Q: The target is a surface antigen domain-containing protein from Gallaecimonas.

Target sequence: MQPKTMTPQNQAICAQSLALTKALQRLASQGVQILAAETGNTRPVITVLRPGKKLACEAVSVSCRANGRLTNKKVARYGGCLVQWQEERA

Starting minibinder: GYVEIRIPYPRSGWVFIEIELDDPPLTVEVYVRRGSRLTRVARRSPNRKRIAVRLYVSVARFELIVNIRYPSGSSAEIEVDVPRDSDVDVFV

A model of the two together, with the target as the first chain:
Amino acid sequence: MQPKTMTPQNQAICAQSLALTKALQRLASQGVQILAAETGNTRPVITVLRPGKKLACEAVSVSCRANGRLTNKKVARYGGCLVQWQEERA
Amino acid sequence: GYVEIRIPYPRSGWVFIEIELDDPPLTVEVYVRRGSRLTRVARRSPNRKRIAVRLYVSVARFELIVNIRYPSGSSAEIEVDVPRDSDVDVFV
């Protein structure tokens, strides 16, 4: 049952926070080093130093060039969140 | 500014690409690269932050390139290696 006065934005943030907490606990229990965690526009984003093997196999490579900066990273879905890490390309 | 790109799976040859931005763009161009061949598959000048592109791609794996230009003069180029058998949901 949702609160009577909850806005759609607050509802989304609350739902993200729940998913984020569960995902963080699971990653931490697996020994993954977590660098940052934040709610996102659509879903939470967790930044890790290095993923486990399963996440690494399921990840999508993305690169972005903006404002003179090049960012290379991998992104994987995990428990309703996005998990990302930097990838060094050859 | 951020960019989120979503491509749902399964893909029956039809690829639905949803691009979400934090500010309305001036232009958004979408390209597909297969090997050395680069093809522009869409060019949009929307007055909104969410853009949808639908196209037919006969290959299961390809590289997606999204070029975004903003009214401010800033720009971004995003390249995504679209896998054969999974959803894409990336955020930059």

A: Every complex here is modeled and every binding outcome is predicted from it, with nothing measured.

Q: The first candidate is Tyr2Asp/Glu4Pro. The binder's Tyr2 rests against and hydrogen-bonds to target Asn41, while its Glu4 hydrogen-bonds to target Thr42. What happens?

A: Predicted binding is sharply reduced, and the model finds no reliable placement for the binder. Losing the ring or putting proline in a strand could each be responsible.

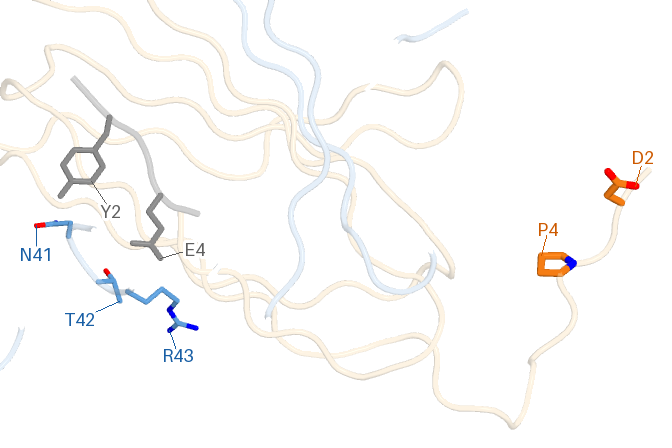
Tyr2Asp/Glu4Pro laid onto the earlier pose near target Asn41, Thr42 and Arg43, with old side chains gray, new ones orange and target residues blue. The close-ups each come from a single predicted structure, whose polar contacts are dashed; a bond that most other predictions lack is treated as absent in the text.

Q: What about Val80Ala/Val88Ala? These binder valines lie against target Val62 and Val60, respectively.

A: Predicted affinity decreases. Both alanines only graze the target, and contacts from binder Glu20 to target Asn41 and binder Val90 to target Val75 disappear. Methyl groups probably cover this nonpolar patch too thinly.

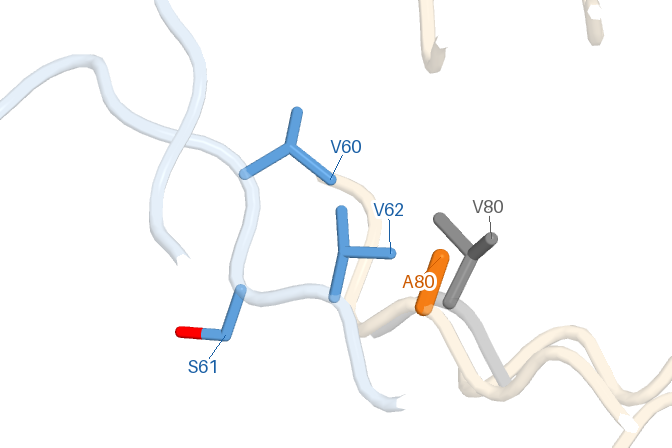
Val80Ala beside target Val60, Ser61 and Val62.

Q: In Asp81Arg/Val90Arg, binder Asp81 pairs backbones with target Ser61, and binder Val90 nestles among target Val60, Val62 and Val75. How does it fare?

A: It is much less likely to bind, by the model. Arg81 keeps the backbone pairing, but the pose shifts, Arg90 meets target Thr42, and several contacts with that loop are lost. A charge may be unwelcome among the valines, though neither substitution is tested alone.

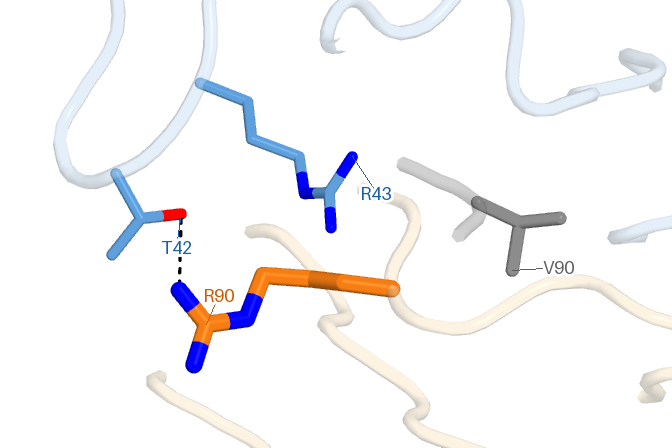
Val90Arg near target Thr42 and Arg43, with the old binder laid onto the new pose.

Q: And Glu20Gln/Glu77Asn? Binder Glu20 hydrogen-bonds to target Asn41, and binder Glu77 pairs backbones with target Arg65.

A: Predicted binding is essentially unchanged. Gln20 only brushes Asn41, while Asn77 preserves the pairing, which needs no particular side chain. Neither negative charge seems essential.

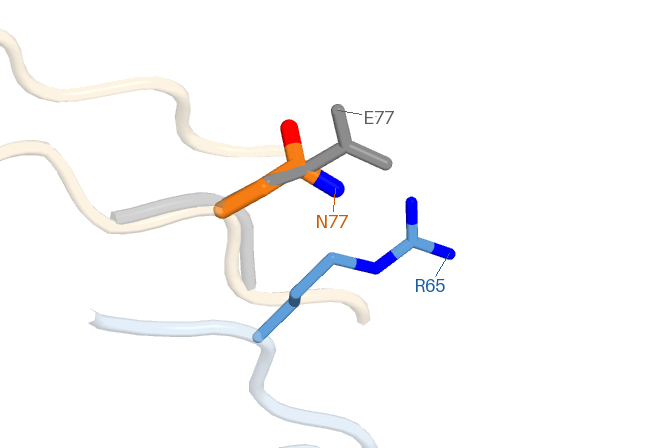
Glu77Asn beside target Arg65.

Q: Binder Phe91 makes a backbone hydrogen bond to target Lys73. What does Phe91His do?

A: It lowers predicted affinity. His91 keeps that bond and touches target Val45, so lost contacts don't explain the result. A more polar ring may suit these surroundings less well.

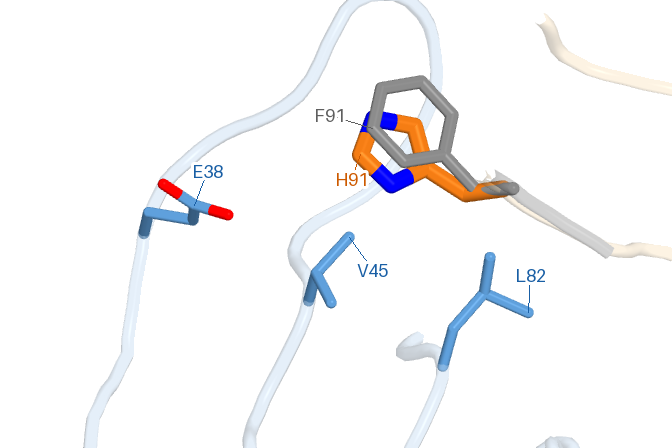
Phe91His with target Glu38, Val45 and Leu82.

Q: Binder Ile78 leans on target Cys64. How does Ile78Ala compare with the running best, still the starting design?

A: Predicted affinity decreases steeply. Ala78 hardly reaches target Ser63 and Cys64, suggesting that isoleucine's nonpolar bulk supports the paired strands.

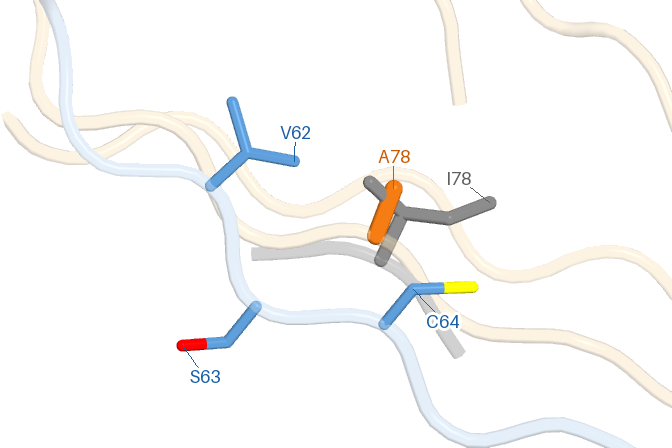
Ile78Ala opposite target Val62, Ser63 and Cys64.

Q: Ile78Tyr/Asp81Thr replaces the binder residues facing target Cys64 and Ser61. What is the result?

A: This candidate is far less likely to bind, by the model, and no dependable complex emerges. Tyrosine may be too large for the spot, but the threonine could also contribute.

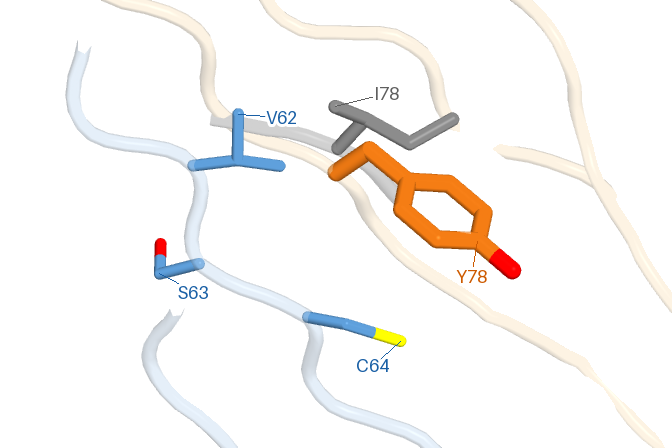
Ile78Tyr with target Val62, Ser63 and Cys64.

Q: What about Tyr2Arg, replacing the binder's ring at target Asn41?

A: Predicted binding stays about level. Arg2 forms a salt bridge with target Glu38, while binder Glu4 and Glu20 lose their hydrogen bonds to target Thr42 and Asn41. The gain plausibly offsets the losses.

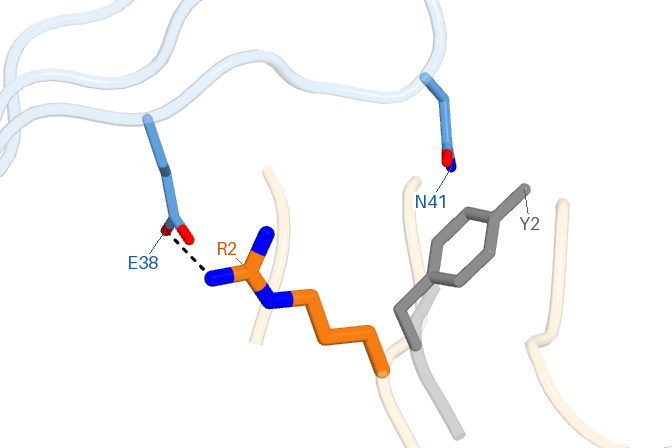
Tyr2Arg near target Glu38 and Asn41.

Q: Tyr2Phe/Val92His alters that same ring and the binder's terminal valine, which touches target Cys64 and Lys73. What follows?

A: There is a large drop in predicted affinity. Phe2 stays against Asn41 but cannot hydrogen-bond, and His92 retains Cys64 while losing Lys73. Since arginine is tolerated at position 2 without that hydrogen bond, histidine is the likelier cause, though this is an inference.

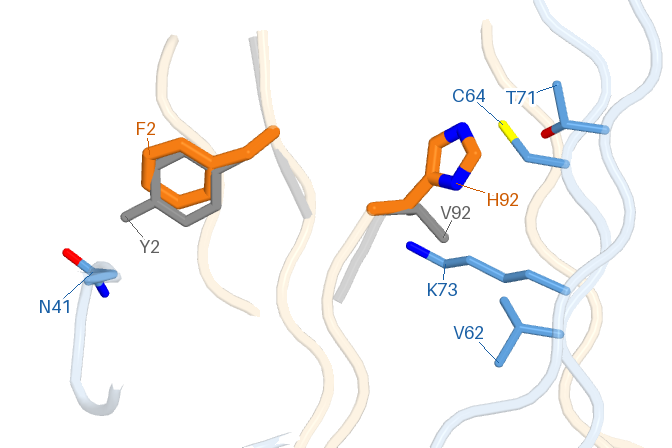
Tyr2Phe/Val92His with target Asn41, Val62, Cys64, Thr71 and Lys73.

Q: Pro83, in a binder loop, sits against target Val60. How does Pro83Ala do?

A: Predicted binding is greatly reduced. Ala83 has no lasting contact with the target, and binder Val90 also loses Val60. Proline probably supplies both a nonpolar surface and a stiff loop that positions the following strand.

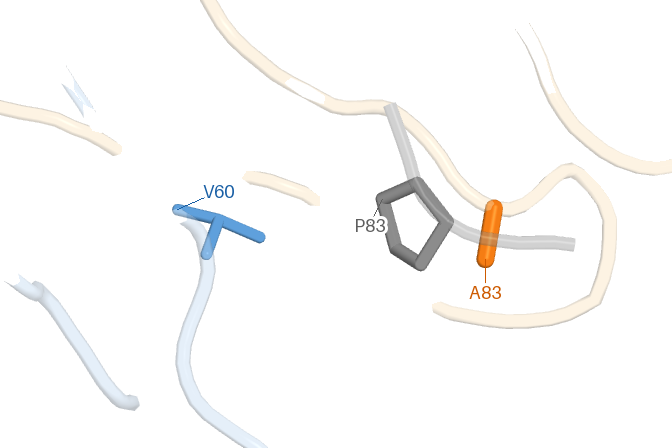
Pro83Ala beside target Val60.

Q: And Asp81Pro, where the binder's backbone pairs with target Ser61?

A: The model rates binding much less likely and cannot settle on a pose. Proline lacks the amide hydrogen used in strand pairing, so it probably breaks the junction between the proteins.

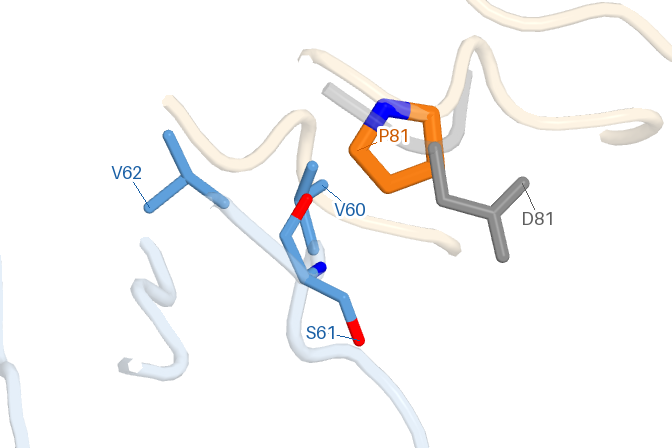
Asp81Pro laid onto the earlier pose beside target Val60, Ser61 and Val62.

Q: Val90Leu lengthens the binder side chain among target Val60, Val62 and Val75. What is the effect?

A: Predicted affinity goes down. Leu90 keeps Val62 and Val75, but both it and binder Val88 lose Val60. Shape seems to matter here as well as hydrophobicity.

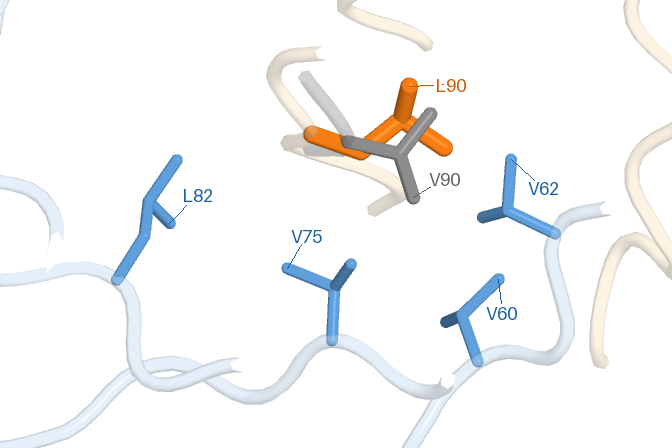
Val90Leu among target Val60, Val62, Val75 and Leu82.

Q: What comes of Tyr2Trp, again at the binder ring touching target Asn41?

A: Predicted binding is improved, and this becomes the running best. Trp2 lies against Asn41 without tyrosine's hydrogen bond. Binder Glu4 gains contact with Asn41 and a hydrogen bond to the backbone of target Thr42, and binder Phe91 reaches target Gly40. The broader ring may help seat this target loop.

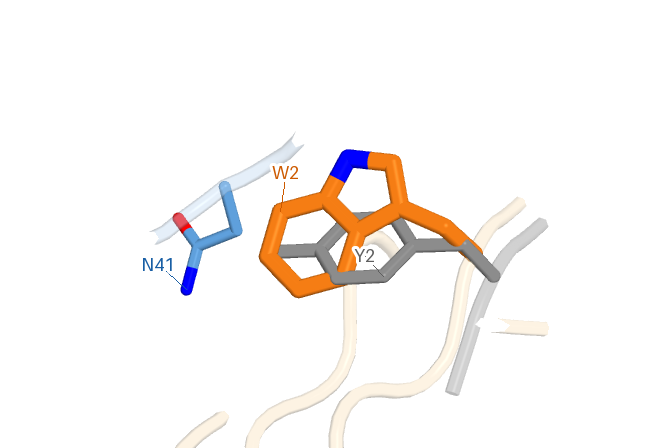
Tyr2Trp against target Asn41.

Q: Glu79Arg/Val80Ile is added to that design. Binder Glu79 pairs backbones with target Ser63, and binder Val80 now only skims target Val60, Ser61 and Val62. What changes?

A: Predicted affinity increases, so both substitutions join Trp2 in the running best. Arg79 keeps the pairing and Ile80 presses against Val62, although Glu4 loses its newly gained contacts. Fuller nonpolar packing is a plausible reason, but the credit cannot be divided.

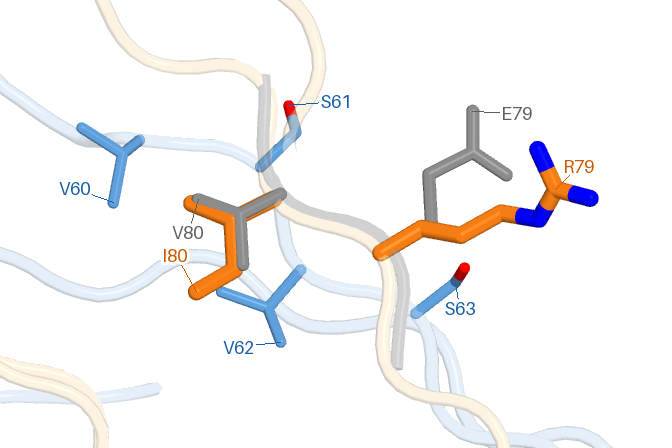
Glu79Arg/Val80Ile along target Val60, Ser61, Val62 and Ser63.

Q: In this design, binder Phe91 touches target Gly40, Asn41 and Val45, besides its backbone bond to Lys73. How does Phe91His fare here?

A: Predicted binding is heavily reduced. His91 holds on to Val45 and Lys73 but loses Gly40 and Asn41. With more resting on the phenyl ring now, replacing it may cost more than before.

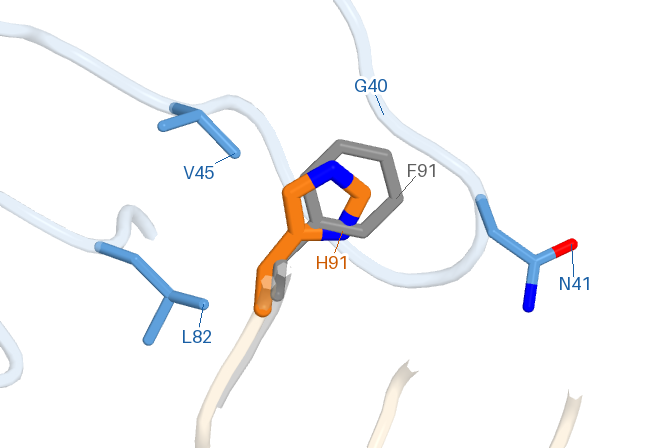
Phe91His with target Gly40, Asn41, Val45 and Leu82.

Q: And Val88Ala, where the binder's valine now has only a glancing contact with target Val60?

A: That candidate is less likely to bind, by the model. Ala88 touches Val60 just as lightly, and binder Glu4 even regains contacts with target Asn41 and Thr42, so the contacts offer no explanation. Valine may simply stabilize the binder's strand better.

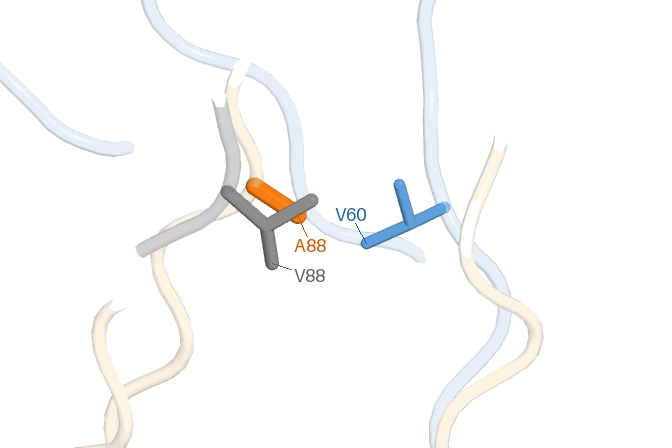
Val88Ala near target Val60.

Q: Which design is best overall?

A: Tyr2Trp/Glu79Arg/Val80Ile, which has a confidently modeled interface and better predicted binding than the start.

Its sequence is: GWVEIRIPYPRSGWVFIEIELDDPPLTVEVYVRRGSRLTRVARRSPNRKRIAVRLYVSVARFELIVNIRYPSGSSAEIRIDVPRDSDVDVFV

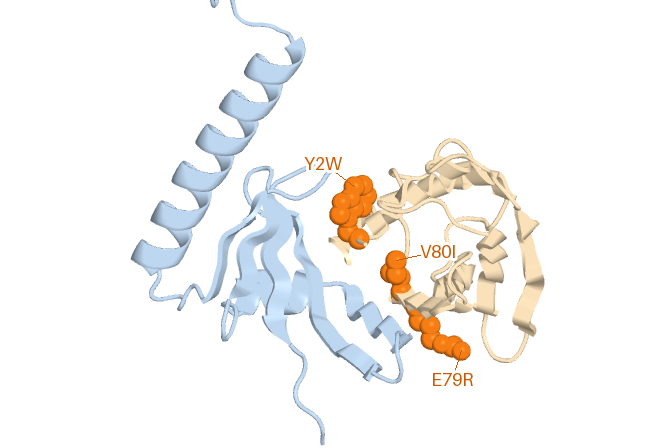
The final complex, with the target pale blue, the binder pale orange and the substituted side chains as orange spheres.

Q: What does this target want from a binder?

A: The predictions favor a strand whose backbone, at binder positions 77, 79 and 81, pairs with target Arg65, Ser63 and Ser61. Side chains can vary at 77 and 79, but proline at 81 is strongly disfavored.

Alongside, they favor well-fitted nonpolar residues: binder Ile78 at target Cys64, Ile80 and Val90 at target Val62, and Pro83 at target Val60, with Val88 retained. At the target's Gly40 to Thr42 loop, they prefer the binder's large rings, Trp2 and Phe91. Binder Asp87 and Asp89 form salt bridges with target Arg77 and Arg43, though their value is untested.

The predictions argue against alanine at binder positions 78, 83 or 88, leucine at 90 and histidine at 91. Proline at 4, tyrosine at 78, arginine at 90 and histidine at 92 are also suspect, but each appears only with another substitution.